A glutamate, its negative charge set on a helix beside a row of leucine, isoleucine and valine side chains, was the most distinctive residue of this site. The target was a carrier domain-containing protein from the bacterial candidate phyla, possibly just one domain of it, and the binder was a nanobody. All structures were computer models, and every effect on binding was predicted from them, not measured.

Target sequence: MRRAAGTGPAFMTDRDALLEALRAIVARVAGPTRAPAGDMGAETPLTEGGWWLDSVELLEVIVACETEFGITFEPASDLVDDAFRTLGTLAAVIQTKNPELSRA

Starting nanobody: EVQLVESGGGLVQPGGSLRLSCAASGGTTSRSIRGWFRQAPGKEREFVAAILLRYGLTAYADSVKGRFTISADNSKNTAYLQMNSLKPEDTAVYYCAKLLSSRFADWGQGTLVTVSS

Here is the predicted structure of the unmutated complex.
């Protein structure tokens, strides 16, 4: 008897998939010399203490997110400082712009 | 291929102002990032300012915050760097660049800015 969706080794939550895609984007922008060793999860800072992205690299992440996820940000509400604190805060903004990416 | 042409450099006294222009030819996209860098004699090239053309979002080096302003006119495919309160330490060749990823591409030829009495 098959289990309902959301169980089994082949399934990831839509939020987990979004976080993995974001991690890949950030890793590509940061390059191999600045990627954090160890866990690179939702709470890893994008700047100090984590990925160490500078202001230009954060702009690159914005462009990559629009391309990858097919979204358009609203700068006054979406692109505020808190949005870029961690992978998790950025994922939350993206979920708002395209809810189908991360339904759990 | 995109070509970038800087203009507006010159000799200016300390405390003066200059406005640099960076005109792009060839294809353009509102999703690109335009940046300004500078290189003083005997020093490595350093970041000055950048703008994400689509949203007008800007980033500045700490050494120029409050004195320099980057802007763009997308209809002319041109980015500008307004440099106010210039200091002798701002003397450098200023380069425009297109920044789409962690790889810098499409550098201009550079324009010399000299700040001297």
């Amino acid at each position: 008897m098959r289990r309902a969706a959301g169980t089994g080794p082949a399934f990831m939550t839509d939020r987990d998939a979004l976080l993995e895609a974001l991690r890949a984007i950030v890793a590509r922008v940061a390059g191999p010399t600045r990627a954090p060793a160890g866990d690179m999860g939702a709470e890893t800072p994008l700047t100090e203490g984590g990925w160490w992205l500078d202001s230009v690299e954060l702009l690159e992440v914005i462009v990559a997110c629009e391309t990858e996820f097919g979204i358009t940000f609203e700068p006054a509400s979406d692109l505020v400082d808190d949005a870029f604190r961690t992978l998790g805060t950025l994922a939350a903004v993206i979920q708002t712009k395209n809810p189908e990416l991360s339904r759990a | 291929e995109v070509q970038l042409v800087e203009s507006g450099g010159g000799l200016v006294q300390p405390g003066g102002s200059l406005r640099l222009s960076c005109a792009a030819s060839g294809g353009t996209t509102s999703r690109s990032i335009r940046g300004w860098f500078r290189q003083a004699p005997g020093k490595e090239r350093e970041f000055v300012a950048a703008i994400l053309l689509r949203y007008g979002l800007t980033a500045y080096a700490d050494s120029v915050k409050g004195r320099f302003t980057i802007s763009a006119d997308n209809s002319k495919n041109t980015a500008y760097l307004q440099m106010n309160s210039l200091k002798p330490e701002d003397t450098a060749v200023y380069y425009c660049a297109k920044l789409l990823s962690s790889r810098f591409a499409d550098w201009g030829q550079g324009t010399l800015v000299t700040v001297s009495s």

Residues are numbered sequentially along each chain, not by an antibody scheme. The starting nanobody, which could not be placed confidently on the target, served as the first lead.

Round 1 changed Y to N at position 55, in CDR2, and was predicted to be neutral. The asparagine hydrogen-bonded to the backbone of the target's F73 and lay against P75 in the same loop region. With no reliable starting pose to compare, it was unclear what those contacts had replaced. The tyrosine stayed.

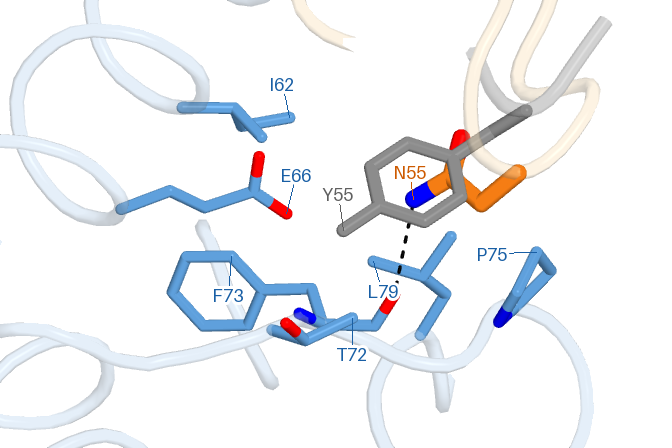
Y to N at position 55 near the target's F73 and P75, with the old side chain in gray, the new one in orange and target residues in blue. The close-ups each come from a single predicted structure, whose polar contacts are dashed; the text counts only contacts that most of the models share.

Round 2 combined A to Y at position 59, in CDR2, with L to K at position 99, in CDR3. Predicted affinity was lower. The pair added an aromatic ring and a positive charge, but neither design had a dependable pose, so contacts could not explain the decline. Both substitutions were dropped.

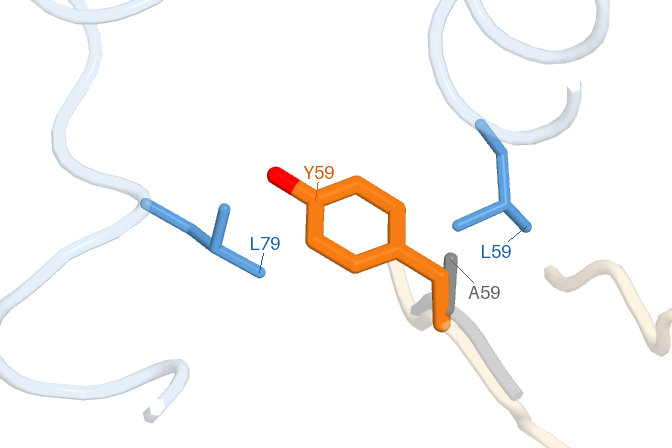
A to Y at position 59 near the target's L59 and L79, with the old binder laid onto the new pose.

In round 3, R to K at position 54, in CDR2, was predicted to be beneficial. The nanobody now took up a defined pose, with the lysine forming a salt bridge to the target's E66. A positive side chain suits that glutamate, though arginine is positive too, so charge alone did not explain the gain. This design became the current lead.

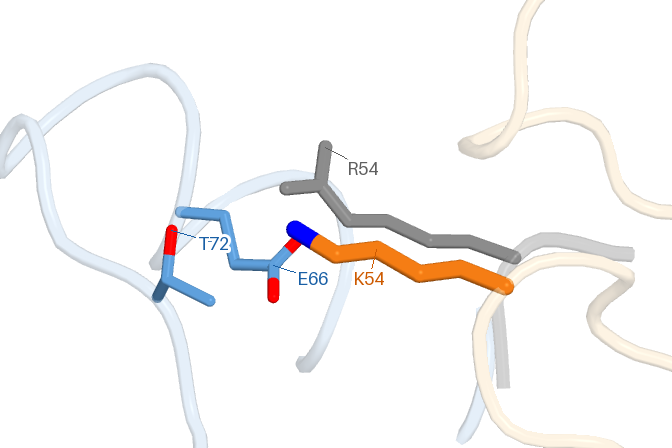
R to K at position 54 beside the target's E66 and T72.

Round 4 tried Y to L at position 55, and predicted affinity was much lower. In the current lead, the tyrosine rested against the target's I62, E66, F73, P75 and L79, and hydrogen-bonded to E66 and the F73 backbone. Leucine has neither the broad ring nor the hydroxyl, which probably explained why the pose became uncertain.

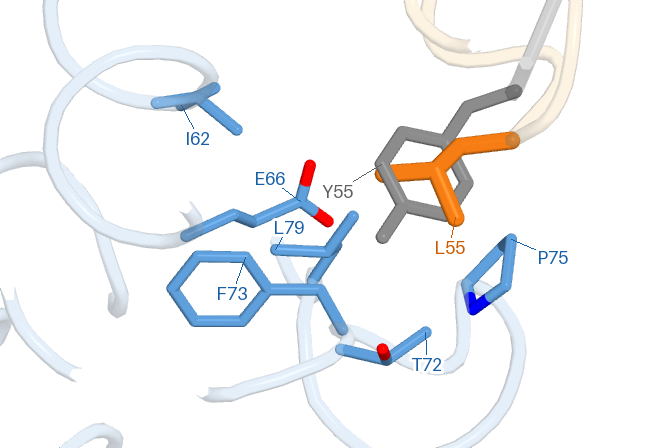
Y to L at position 55 among the target's I62, E66, F73, P75 and L79.

Round 5 paired A to V at position 50, in CDR2, with R to P at position 103, in CDR3, and was predicted to be strongly deleterious. The alanine had only grazed the target's V56 and L59, and the arginine the stretch from R28 to G31. The variant had no reliable pose. Valine may have crowded its surroundings or proline distorted the loop, but their effects could not be separated.

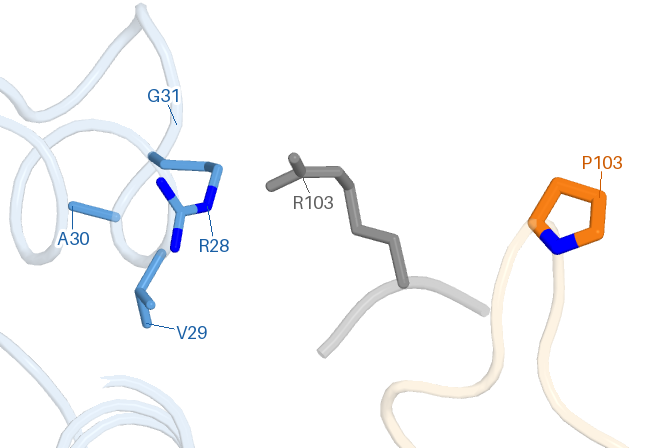
R to P at position 103 near the target's R28 to G31, with the variant laid onto the earlier pose.

Round 6 made two CDR3 substitutions, S to R at position 102 and R to G at position 103. Together they lowered predicted affinity. The backbone of the binder's S102 had hydrogen-bonded to the target's E60, while its R103 made only glancing contact. The new design could not be placed with confidence, perhaps because of added bulk at one position or added flexibility at the other.

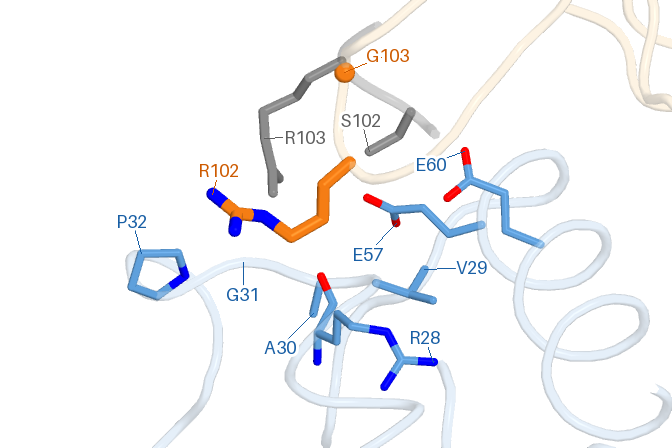
S to R at position 102 and R to G at position 103 near the target's R28, V29 and E60.

For round 7, A to M at position 50 came with K to H at position 54, and predicted affinity fell sharply. No dependable pose remained. Histidine, shorter than lysine and mostly uncharged at neutral pH, was a poor candidate to keep the salt bridge with the target's E66. However, methionine also put a long side chain where a methyl group had been, so either could have been responsible.

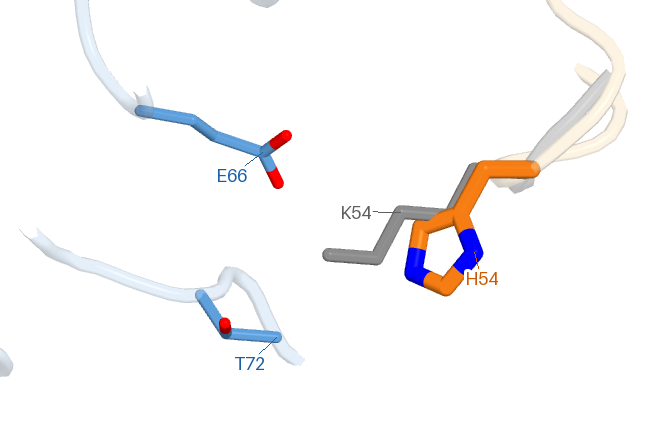
K to H at position 54 near the target's E66 and T72, with the variant laid onto the earlier pose.

Round 8 changed F to W at position 104, in CDR3, and predicted affinity was higher. Phenylalanine had made no consistent contact, whereas the larger tryptophan reached the target's V56. Covering that hydrophobic side chain plausibly outweighed the loss of contact between the binder's Y55 and the target's L79. The tryptophan was carried forward.

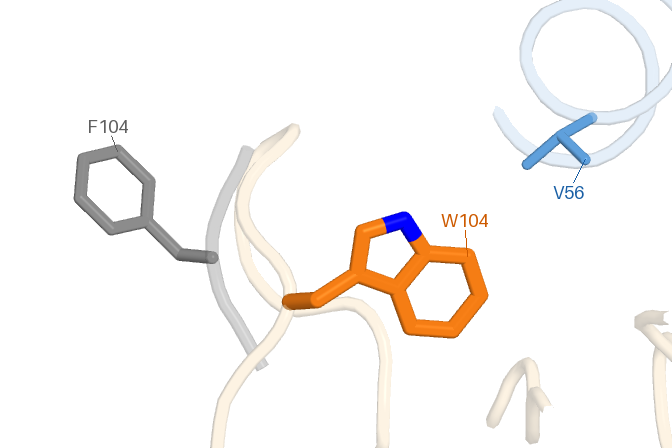
F to W at position 104 next to the target's V56.

S to Y at position 102, in round 9, was predicted to be deleterious. Serine had hydrogen-bonded to the target's E60 through both backbone and side chain. Tyrosine instead bonded to the target's R28 and lay against R28, V29 and E60, while the binder's Y55 regained the target's L79. The wider contact apparently did not make up for the lost bonds to the glutamate, and serine was retained.

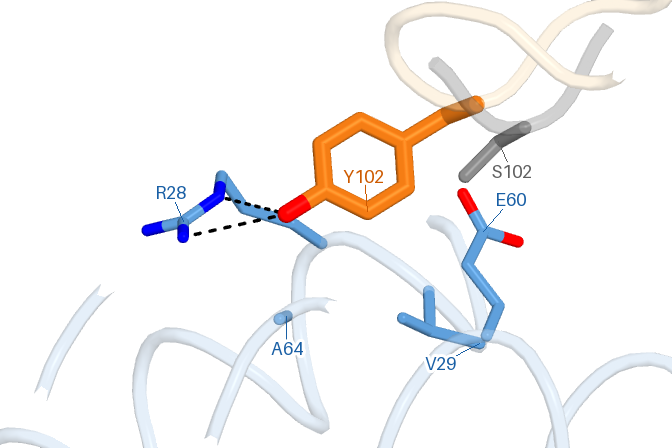
S to Y at position 102 among the target's R28, V29 and E60.

Round 10 joined R to L at position 31, in CDR1, with L to R at position 99. The combination was predicted to be beneficial. At position 31, arginine had rested on the target's V63, and leucine only brushed V63, E66 and T67. At position 99, leucine had lain against the target's E60, whereas arginine formed a salt bridge with it and also reached V56.

Elsewhere, the binder's S102 exchanged its side-chain bond to the target's E60 for bonds to the R28 and V29 backbone, and the binder's Y55 stopped packing against the target's F73. The new charge pair was an appealing explanation, but neither substitution was tested alone. Both entered the current lead.

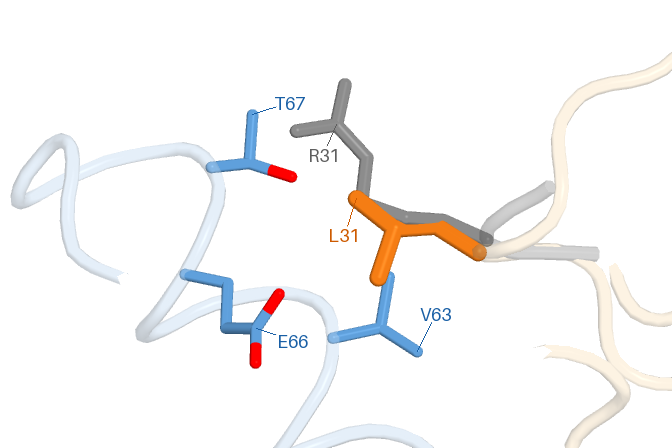
R to L at position 31 beside the target's V63, E66 and T67.

Round 11 tested L to A at position 52, in CDR2, which gave lower predicted affinity. Leucine had covered the target's L59, I62 and V63, a hydrophobic patch on the helix, and alanine hardly reached it. Neighboring CDR2 residues picked up some packing, but the binder's Y55 lost its bond to the target's F73 backbone. The patch seemed to need more than a methyl group.

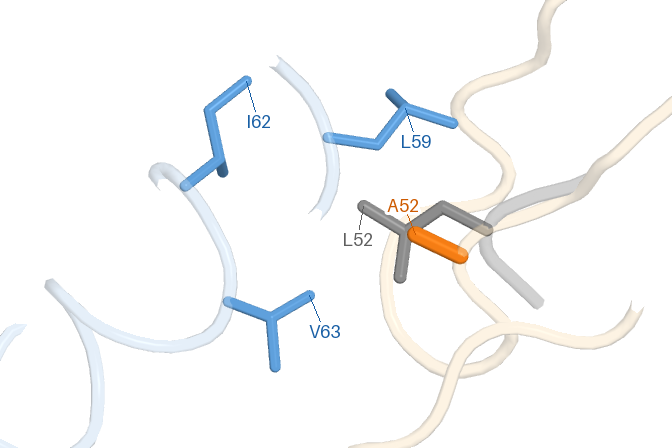
L to A at position 52 over the target's L59, I62 and V63.

In round 12, K to R at position 54 restored the original residue and was predicted to be deleterious. Arginine kept the salt bridge with the target's E66, and the binder's S102 even recovered its side-chain bond to the target's E60. The contacts did not account for the result, but it agreed with round 3 in favoring lysine.

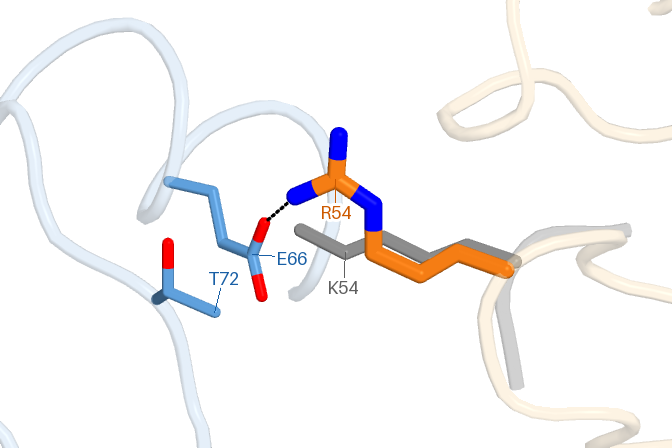
K to R at position 54 beside the target's E66 and T72.

Round 13 changed L to F at position 52, and predicted affinity was far lower. Leucine had fitted against the target's L59, I62 and V63, but with phenylalanine no reliable pose emerged. The ring is hydrophobic too, so its size and rigid, flat shape were the likelier problem.

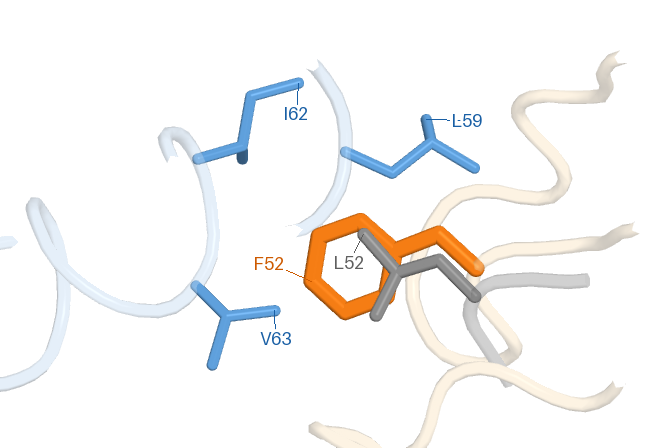
L to F at position 52 near the target's L59, I62 and V63.

Y to R at position 55, in round 14, was predicted to be highly deleterious. Arginine formed a salt bridge with the target's E66 and bonded to and lay against T72, giving up the tyrosine's contacts with P75 and the F73 backbone. The binder's L57 gained the target's P75, but its L52 lost the target's L59 and its K54 lost the salt bridge. The two positive side chains may have competed for one glutamate.

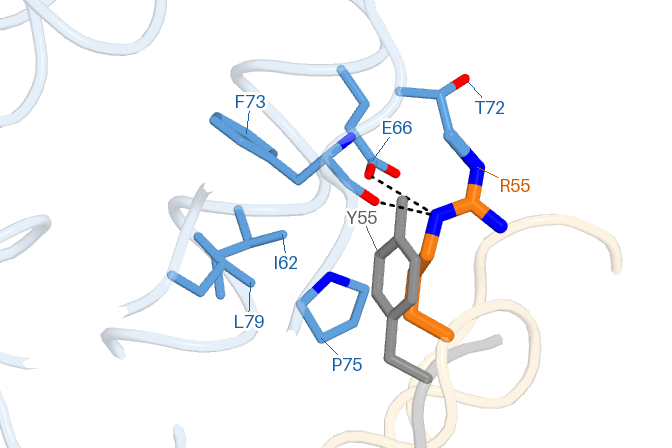
Y to R at position 55 among the target's E66, T72, F73 and P75.

Round 15 swapped L to I at position 52 and left predicted affinity essentially unchanged. Isoleucine covered the same target residues, L59, I62 and V63, and the binder's Y55 regained packing on the target's F73. A branched aliphatic side chain of this size appeared to fit in either form. The current lead kept leucine.

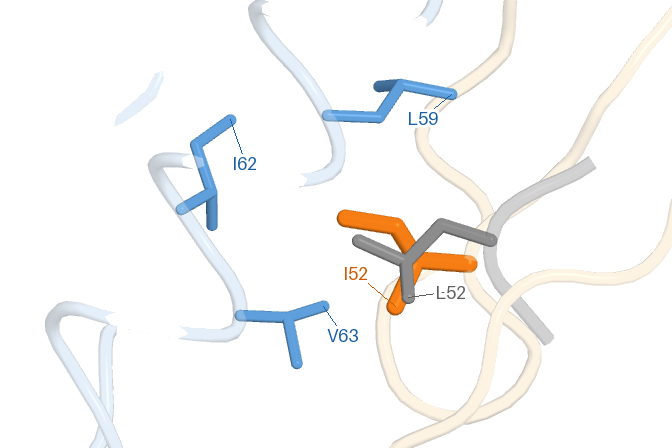
L to I at position 52 over the target's L59, I62 and V63.

With L to V at position 57, in CDR2, round 16 raised predicted affinity. Leucine had contacted the target's L59, and valine contacted both L59 and L79. The binder's K54 also packed against the target's E66, and its Y55 against the target's I62 and F73, although its S102 lost the bond to the target's R28 backbone. The shorter side chain may have let CDR2 settle closer. This became the current lead.

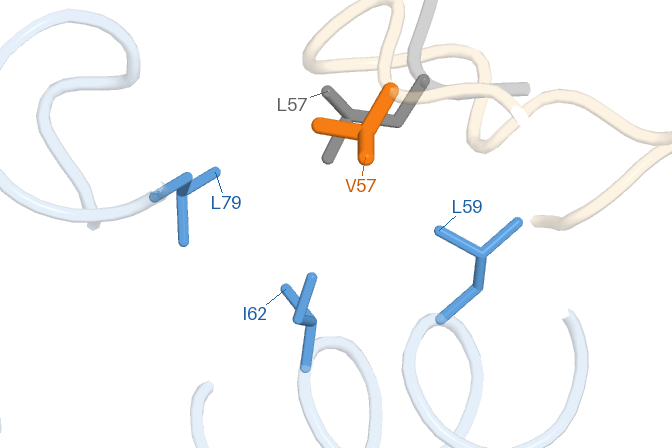
L to V at position 57 near the target's L59, I62 and L79.

Round 17 introduced L to Y at position 31, a substitution predicted to be strongly deleterious. By then leucine sat against the target's V63 and E66, which the tyrosine only skimmed. The binder's K54 also lost its packing on the target's E66. The ring may have been unable to lie as close to the helix, though these modest changes only partly explained so large a drop.

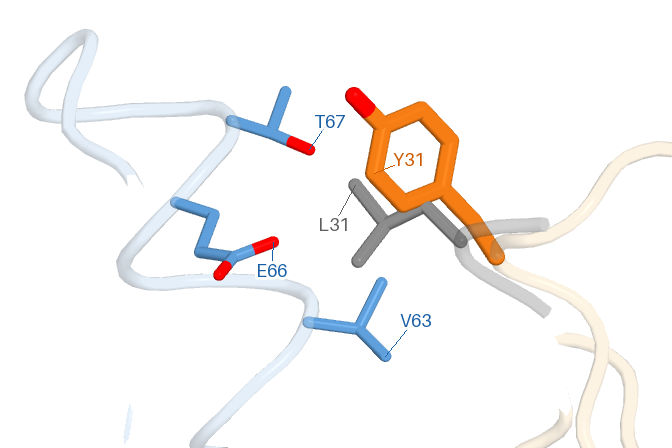
L to Y at position 31 beside the target's V63, E66 and T67.

In round 18, A to L at position 59 made predicted affinity much lower. Alanine had touched the target's S55, and leucine extended that contact to V56 and L59. However, the binder's Y55 lost the target's I62, and its S102 lost a hydrogen bond to the target's E60. The added bulk possibly propped the surfaces apart, gaining local contact at the expense of the overall fit.

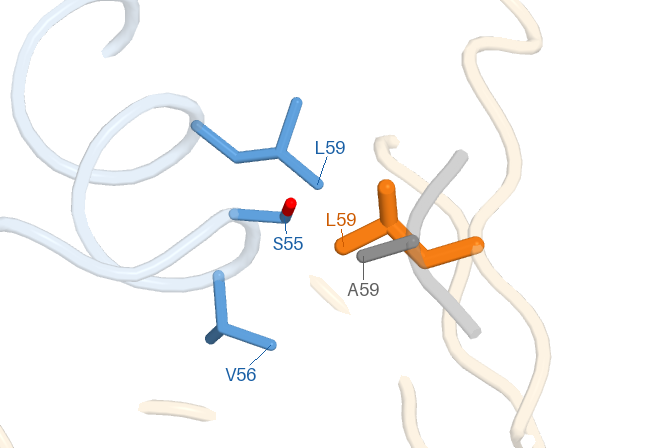
A to L at position 59 of the binder against the target's S55, V56 and L59.

Round 19 tried L to Y at position 52 and was predicted to be severely deleterious. Leucine had been resting on the target's I62 and V63, and with tyrosine the nanobody could no longer be placed confidently. The resemblance to phenylalanine suggested that an aromatic ring did not fit here, with or without a hydroxyl.

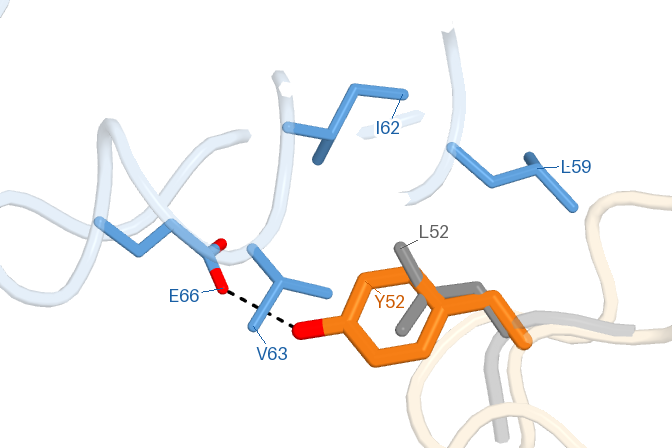
L to Y at position 52 near the target's L59, I62, V63 and E66.

The best design was the one from round 16, with a confidently modelled interface and much higher predicted affinity than the start. It carried R to L at position 31, R to K at position 54, L to V at position 57, L to R at position 99 and F to W at position 104.

Final nanobody: EVQLVESGGGLVQPGGSLRLSCAASGGTTSLSIRGWFRQAPGKEREFVAAILLKYGVTAYADSVKGRFTISADNSKNTAYLQMNSLKPEDTAVYYCAKRLSSRWADWGQGTLVTVSS

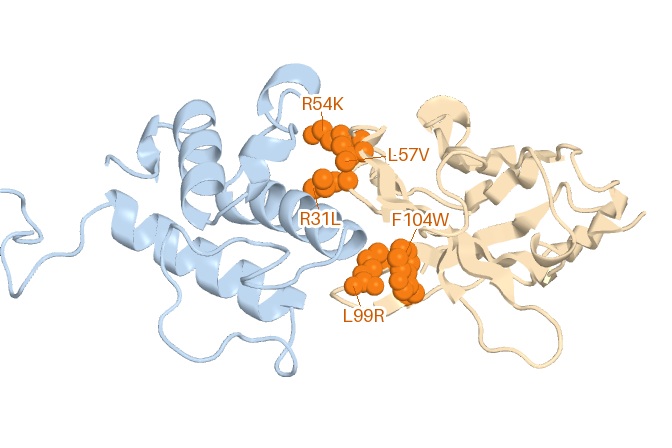
The final complex, with the target in pale blue, the binder in pale orange and side chains that differ from the start as orange spheres.

Overall, the predictions favored a binder that covered the hydrophobic face of the target's helix and met each of its glutamates, E60 and E66, with a positive charge. At the target's E66, they preferred lysine at binder position 54, next to a tyrosine at 55 that combined ring packing with hydrogen bonds to that glutamate and the target's F73 backbone. The target's E60 was met by the binder's small, polar S102 and by R99, which was favored only as part of a pair with L31.

On the hydrophobic surface, the predictions favored close fit: leucine or isoleucine at binder position 52, leucine at 31, valine at 57 and alanine at 59, with tryptophan at 104 to reach the target's V56. The binder's I33, on the target's L59, E60 and V63, and its framework F47, on the target's V56, also lay in the interface but were never varied. The predictions argued against aromatic rings at binder positions 31, 52 and 102, alanine at 52, added bulk at 59, arginine at 54, and leucine or arginine in place of the tyrosine at 55.